# A nanobody against a nitrilase-related hydrolase, mutation by mutation

A tryptophan in a loop near the N terminus marked one edge of the site, beside strands rich in isoleucine, valine and leucine. The target was a nitrilase-related carbon-nitrogen hydrolase from Enterobacter hormaechei, possibly just one domain of it, and the binder was a 125-residue nanobody. Nothing was measured in the laboratory: all structures and binding effects were computed.

Target sequence: MSRWTIAAAQYAPRHNCVDEHVKHHLHFIAEAASHGCDLVVFPELSLTGPGGTTLPPPPDDLQLAPLLHAAQSRFITVIAGITLQQQKGLALFTPNLSTIWHSTQCNGAGDKPGNDRLTIVD

Starting nanobody: EVQLVESGGGLVQPGGSLRLSCAASGVTSSNNIMGWFRQAPGKGREFVATHLLIFGFYRTNYADSVKGRFTISRDNAGNSVYLQMNSLRAEDTAVYYCLFIEIFIGSTVRIYDYWGQGTQVTVSS

A model of the two together, with the target as the first chain:
């Protein structure tokens, strides 16, 4: 019997190192998949970090390829925060091998403490 | 605060059809999941269908028991969800609950769920 289970990753990105952030995301994705989650959602700018006085440049597709492979191999949908041409955006990685880049305005959510954790919503 | 209004339940013969509706008001997030769960007498609440909407992208999922018979959809504004139930069987008899999940993606991820009051679907000859 199918379930629809969501993981919220409370991840505080470090400063502007996409490759390191990708490694952290892979760990959260594996953990969410081990709990049978269908979706894992990361905060805004989780992959590219906050930047300095300007937003970081959009990440290279090659840097993100491991996330697409993880979504495929573990059959889980991933939503992660990136930058898109000087604005905040979302990257989607699905088991169907589609990566969708969107420009988005993040709605003002209250900050939580910067502790890494995984929250599962069933 | 999100409010959900369900409608469309009723009594139907096996093989018949029903269309459930759920209208959400007070929605502030453009990223959300709407869907349906059901609860038969003496059983736990079980997943039926979901419709994920993330900034123009959507994805539907169905329980295996309803694939090919039930279809979930939204209106153009995205604030109402529908469940078209075809080829109904006695095992589909249950109270059907609308689910709405707001997803706020900021410096943290915040997820809030809301449930409707339930609408009875009875499949009987």
């Amino acid at each position: 019997m199918s379930r629809w289970t969501i993981a919220a990753a409370q991840y505080a990105p470090r400063h502007n190192c996409v490759d390191e952030h990708v490694k952290h995301h892979l760990h959260f994705i594996a953990e969410a998949a081990s709990h049978g989650c269908d979706l894992v959602v990361f905060p805004e700018l989780s992959l590219t970090g906050p930047g300095g006085t300007t937003l970081p440049p959009p990440p290279d597709d090659l840097q993100l390829a491991p996330l697409l492979h993880a979504a495929q191999s573990r059959f889980i949908t991933v939503i992660a925060g990136i930058t898109l041409q000087q604005q905040k955006g979302l990257a989607l990685f699905t088991p169907n091998l589609s990566t969708i880049w969107h420009s988005t305005q993040c709605n003002g959510a209250g900050d939580k403490p910067g502790n890494d954790r995984l929250t599962i919503v069933d | 605060e999100v409010q959900l209004v369900e409608s469309g339940g009723g009594l139907v013969q096996p093989g018949g059809s029903l269309r459930l509706s759920c209208a959400a008001s007070g929605v502030t997030s453009s990223n959300n999941i709407m869907g349906w769960f059901r609860q038969a007498p003496g059983k736990g609440r079980e997943f039926v269908a979901t419709h994920l909407l993330i900034f123009g992208f959507y994805r539907t999922n169905y329980a295996d028991s309803v694939k090919g018979r039930f279809t979930i959809s939204r209106d153009n504004a995205g604030n109402s969800v529908y469940l078209q139930m075809n080829s109904l069987r006695a095992e589909d008899t249950a109270v059907y609950y609308c689910l709405f999940i707001e997803i706020f993606i900021g410096s943290t991820v915040r997820i809030y769920d809301y449930w409707g009051q339930g609408t009875q679907v009875t499949v009987s000859s």

Residues were numbered sequentially along each chain, without an antibody numbering scheme. The tryptophan was the target's W4. All mutations were in the binder, and each mutant was made from, and compared with, the best design so far, called the incumbent.

## 1. F104I

Predicted binding was essentially unchanged by F104I in CDR3. The phenylalanine had only grazed the target's N107, and the isoleucine found no lasting contact. Elsewhere, binder L52 and R59 gained packing on target W4 as binder F47 lost it, and binder I103 reached target V41. The ring seemed dispensable, but the starting design remained the incumbent.

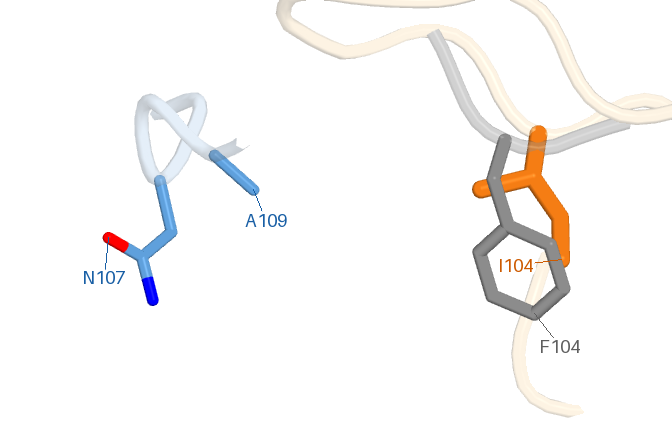
F104I is shown near target N107 and A109, with the old side chain gray, the new one orange and target residues blue. These views use one predicted model apiece and draw its polar contacts as dashes; the text follows the consensus of the predictions, so the two can differ.

## 2. F57L and S107A

Together, F57L in CDR2 and S107A in CDR3 left predicted affinity about level. F57 had packed against target L92, whereas leucine lay against target W101. S107 had brushed the target's P43, E44 and D111, and alanine packed on D111 and P113. Both positions thus kept target partners, though offsetting effects could not be excluded. Neither mutation was retained.

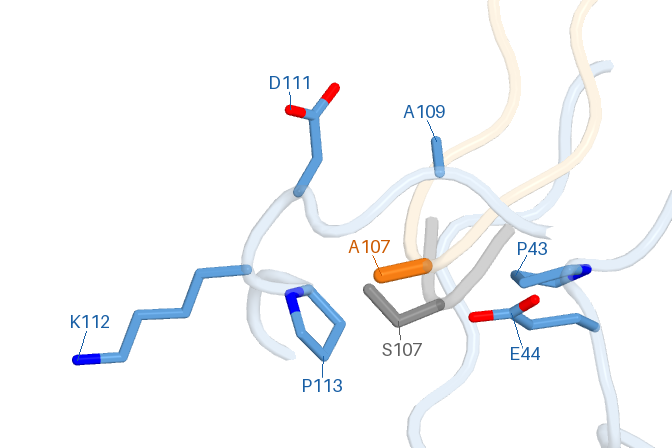
S107A is shown with target P43, E44, A109, D111, K112 and P113.

## 3. L52I

Predicted affinity was lower with L52I in CDR2. The leucine had made only slight contact with target L39, yet the mutant could not be placed reliably on the target. So little contact did not explain the loss. Isoleucine branches closer to the backbone and may have disturbed the shape of CDR2. Leucine stayed.

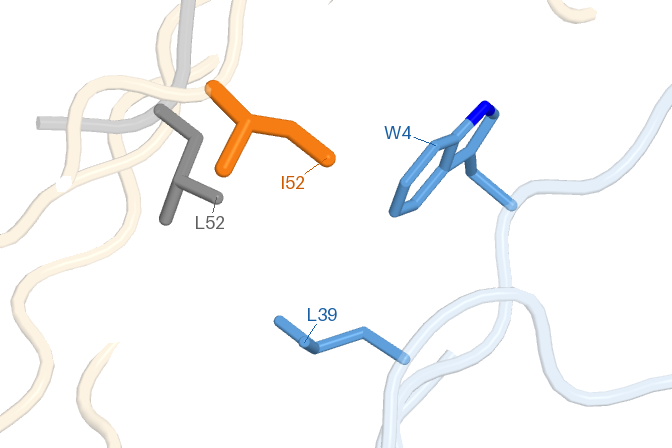
L52I is shown beside target W4 and L39.

## 4. I111H

The calculation strongly disfavored I111H in CDR3. The isoleucine had rested against target A8 and V121, both nonpolar strand residues, and with histidine no dependable binding mode emerged. A flat, polar ring was probably a poor substitute on this patch, which offered its nitrogens few hydrogen-bond partners. The mutant was discarded.

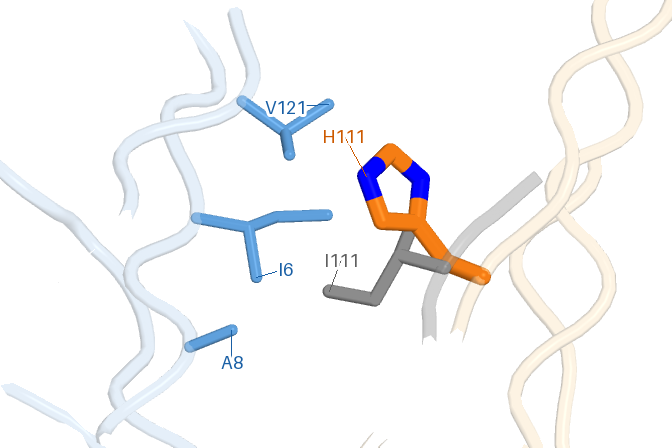
I111H, laid onto the earlier design's pose, is shown with target I6, A8 and V121.

## 5. T108G

T108G, also in CDR3, sharply reduced predicted binding. Threonine had touched target Q10 and P43 only lightly, but the glycine mutant's placement was uncertain. Direct contacts hardly accounted for this. Glycine gives a backbone much more freedom, so it may have loosened the loop that presented binder I105 and V109 to the target. Threonine was kept.

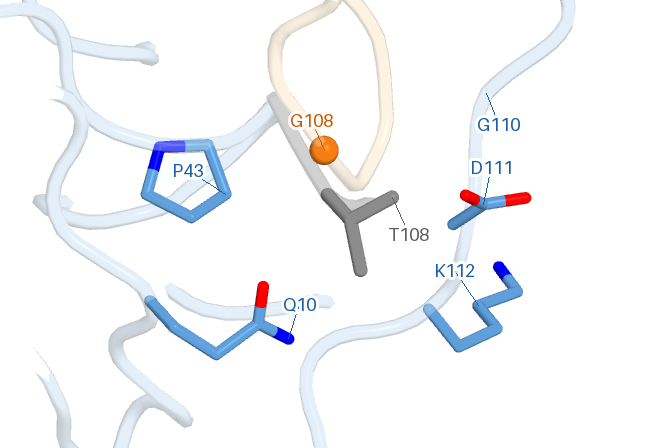
T108G is shown among target Q10, P43, G110, D111 and K112.

## 6. I33E

With I33E in CDR1, predicted affinity was far lower. The isoleucine had packed against target W4 and I6, while the glutamate mutant yielded no trustworthy complex. Burying a carboxylate between nonpolar side chains strips away its water without replacing the hydrogen bonds, a likely source of the penalty. The incumbent stood.

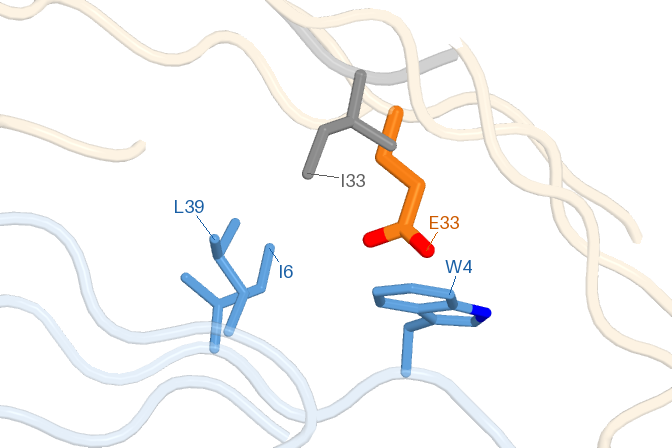
I33E is shown with target W4, I6 and L39.

## 7. V109Y

V109Y in CDR3 was heavily disfavored by the calculation. Valine had nestled among target A8, V41, F42 and P43, with its backbone hydrogen-bonded to target Q10. The tyrosine mutant had no well-defined position on the target. A large aromatic ring probably could not fit a space that valine already filled closely, and the mutation was dropped.

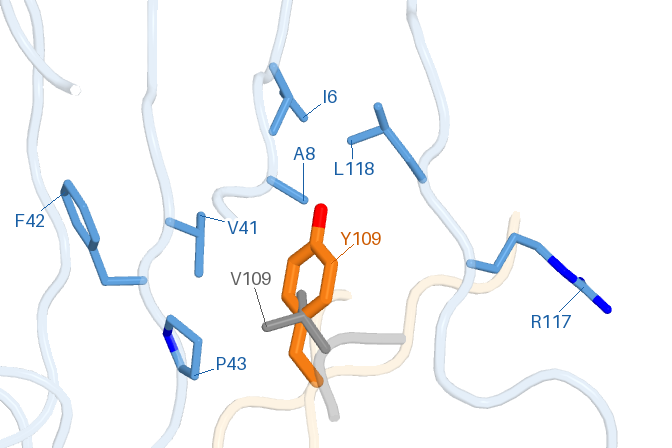
V109Y is shown with target I6, A8, V41, F42, P43, R117 and L118.

## 8. R59Y

Predicted binding was greatly improved by R59Y in CDR2. Arginine had hydrogen-bonded to target T77, and tyrosine instead packed against target T94. Binder F47 gained a backbone-to-backbone hydrogen bond with target S2. Binder F55 traded packing on target S103 for a backbone hydrogen bond to it, and also met target C106.

A fairly rigid ring may have suited this spot better than a flexible, charged chain, although the surrounding adjustments could also have contributed. This mutant became the incumbent.

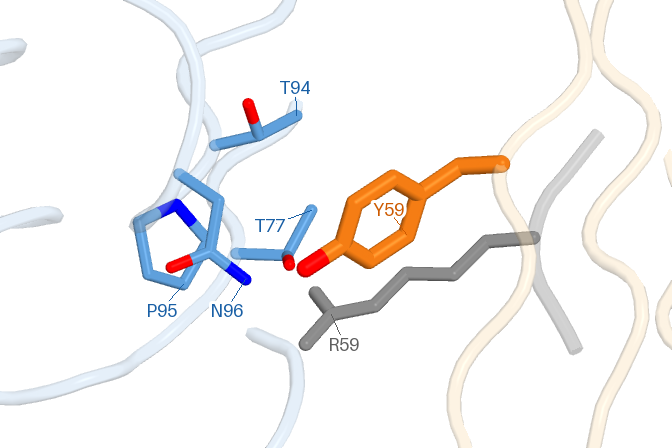
R59Y is shown with target T77, T94, P95 and N96.

## 9. I101K

Predicted affinity was higher with I101K in CDR3. Both side chains packed against target I6, which lysine can do through its hydrocarbon stem. Binder S30 gained a hydrogen bond to target N107, while binder I33 and I54 picked up packing on target I6 and L92, respectively.

The unchanged contact at position 101 did not explain the gain. Possibly the lysine's positive tip suited the acidic end of the target chain at D122. I101K was carried forward with R59Y.

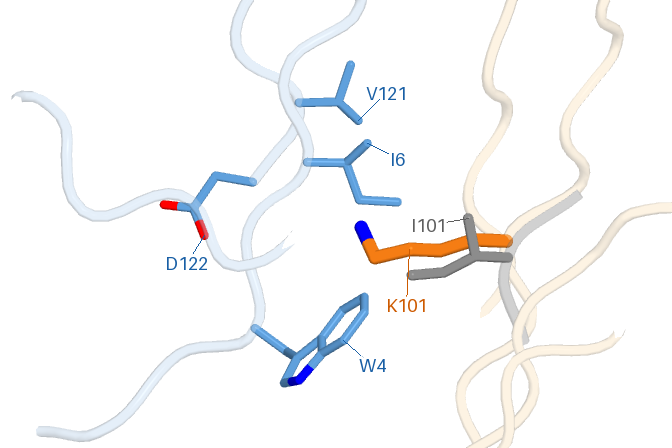
I101K is shown with target W4, I6, V121 and D122.

## 10. F57R

F57R reduced predicted binding. In the incumbent, this CDR2 phenylalanine packed against target L92 and W101, whereas arginine merely skimmed those two and L97. The binder gained packing through L52 and F55, but lost the hydrogen bond from S30 and some packing from F47 and I54. The charged side chain seemed unable to cover this hydrophobic patch as the ring had, and the mutant was set aside.

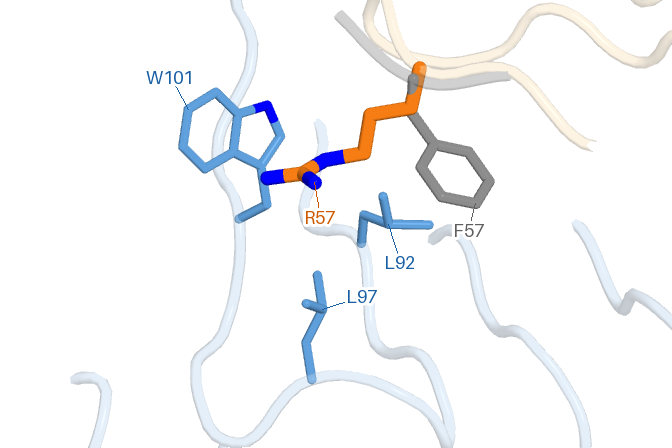
F57R is shown with target L92, L97 and W101, the old binder laid onto the new pose.

## 11. N31D

N31D in CDR1 made predicted affinity much lower. Asparagine had only glancing contact with target L90, and aspartate had equally little with target N107. Binder Y59 gained packing on target N96, but the binder's S30 hydrogen bond and I54 contact with target L92 disappeared.

These changes did not readily explain so large a drop. Because the two side chains are similar in shape, the added charge or the lost amide hydrogen-bond donor was the likely cause. Asparagine remained.

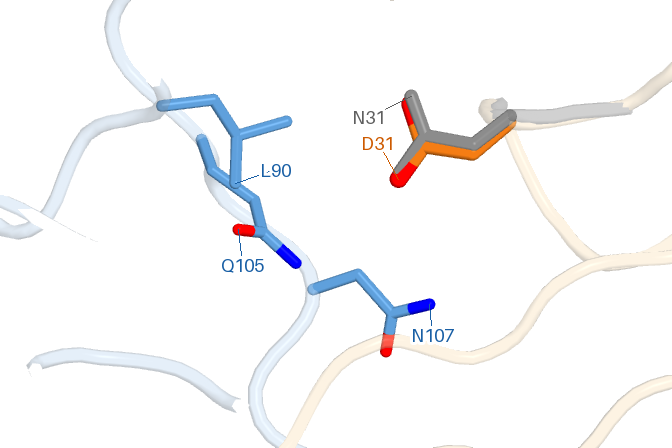
N31D is shown with target L90, Q105 and N107.

## 12. V109A

Predicted binding fell steeply with V109A in CDR3. Valine's packing on target A8, V41, F42 and P43 and its backbone bond to Q10 gave way to faint contact with target A8 and V121. The whole nanobody shifted, losing contacts from its S30, I33 and F47, though its F55 reached target L90.

With tyrosine apparently too large and alanine too small, this position seemed to need a close fit. Valine was retained.

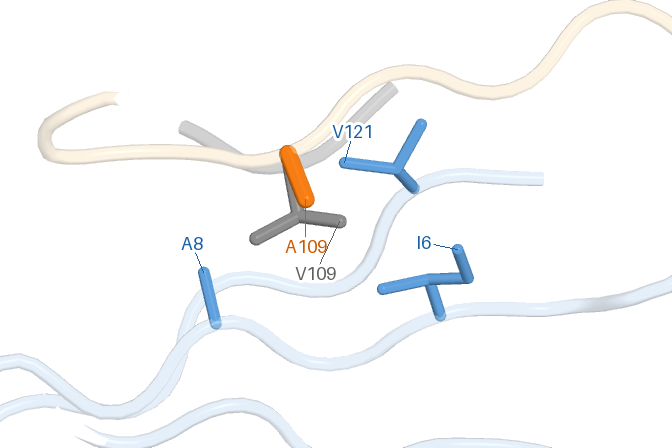
V109A is shown with target I6, A8 and V121, the old binder laid onto the new pose.

## 13. F57V

The calculation disfavored F57V. The CDR2 ring had covered target L92 and W101, but valine held no consistent contact. Binder I54 also left target L92, and hydrogen bonds from binder S30 and the I105 backbone were lost.

Being nonpolar was apparently not enough. Leucine had reached target W101 in the double mutant with S107A, so the shorter valine probably lacked reach. The incumbent kept its phenylalanine.

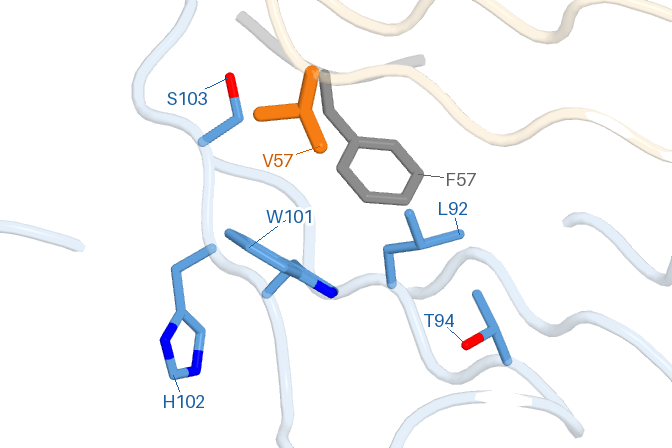
F57V is shown with target L92, T94, W101, H102 and S103.

## 14. F55M and F104I

Combining F55M in CDR2 with F104I in CDR3 improved predicted binding. F55 had packed on target T104 and C106, with a backbone hydrogen bond to S103. Methionine instead lay across target I79, L90, A91 and L92, a nonpolar strand surface to which its flexible chain could plausibly adapt. Position 104 went from no stable contact to brushing target N107 and A109.

Binder L52 and Y59 gained packing on target W4, and binder I103 on target V41, while some contacts from binder S30, I33 and F47 were lost. F104I alone had been neutral, which pointed toward methionine, but that test used an earlier background and F55M was never tried alone. Both mutations entered the incumbent.

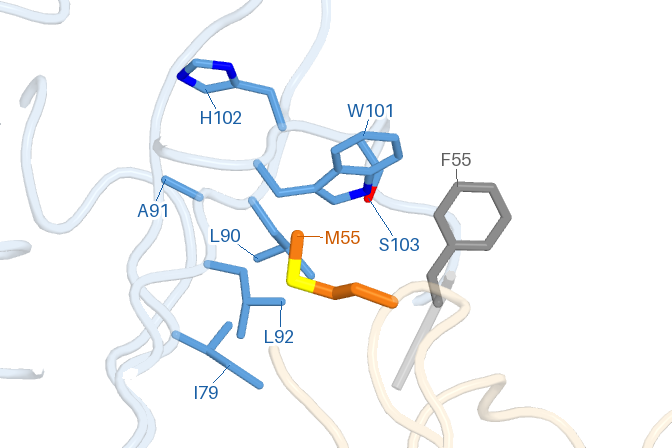
F55M is shown with target I79, L90, A91, L92, W101, H102 and S103, the old binder laid onto the new pose.

## 15. I103Q and I104S

Predicted affinity was far lower for the CDR3 pair I103Q and I104S. I103 had packed against target V41, and I104 had lightly touched target N107 and A109. With both made polar, the calculation could not settle on a credible complex. Losing hydrophobic cover over V41 was a plausible cause, but the two effects could not be separated. Both isoleucines stayed.

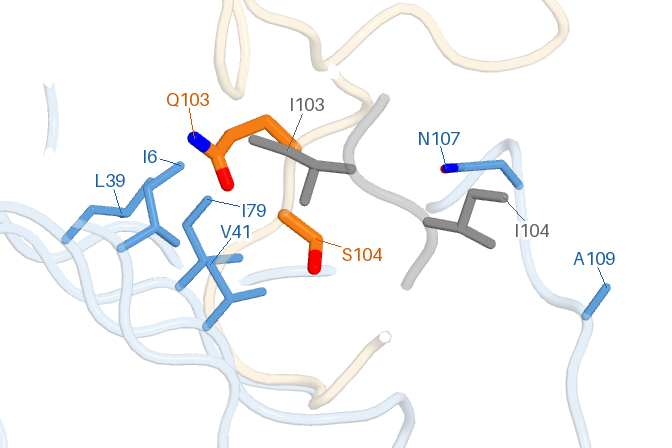
I103Q and I104S, laid onto the earlier design's pose, are shown with target I6, L39, V41, I79, N107 and A109.

## What this target wanted from a binder

The best design was mutant 14, carrying F55M, R59Y, I101K and F104I. Its modelled interface was confident, and its predicted binding was far better than that of the starting design.

Final nanobody: EVQLVESGGGLVQPGGSLRLSCAASGVTSSNNIMGWFRQAPGKGREFVATHLLIMGFYYTNYADSVKGRFTISRDNAGNSVYLQMNSLRAEDTAVYYCLFKEIIIGSTVRIYDYWGQGTQVTVSS

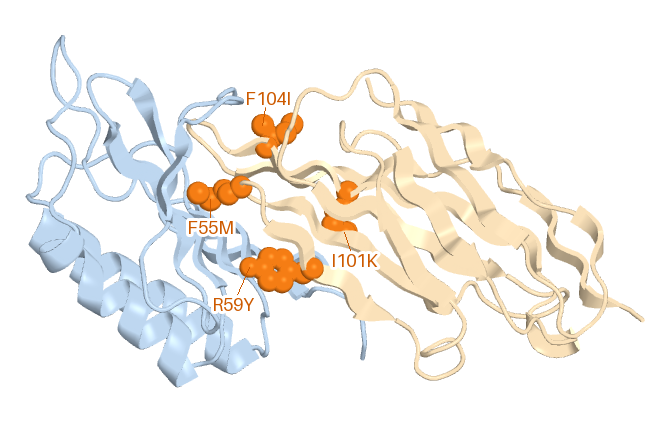
The whole final complex is shown with the target pale blue, the binder pale orange and side chains that differ from the start as orange spheres.

The predictions favored nonpolar side chains of the right size across the target's strands. In CDR3, that meant a snug valine at 109 against target A8, V41, F42 and P43, and isoleucine at 111 against target I6 and V121. Binder I103 and I105 added cover over target V41. Hydrogen bonds from binder G106 and S107 to target E44 bordered this patch, and lysine at 101 reached the backbone of target D122.

CDR2 covered another hydrophobic patch, with I54 and M55 around target I79 and a side chain with phenylalanine's reach at 57 against target L92, L97 and W101. Target W4 was met by binder I33, L52 and Y59, and tyrosine was strongly preferred to arginine at 59.

The predictions argued against glutamate at 33, arginine or valine at 57, histidine at 111, a much larger or smaller residue at 109, and making 103 and 104 polar together. They also favored keeping binder N31, L52 and T108, where substitutions were costly even though those residues had made little contact when tested.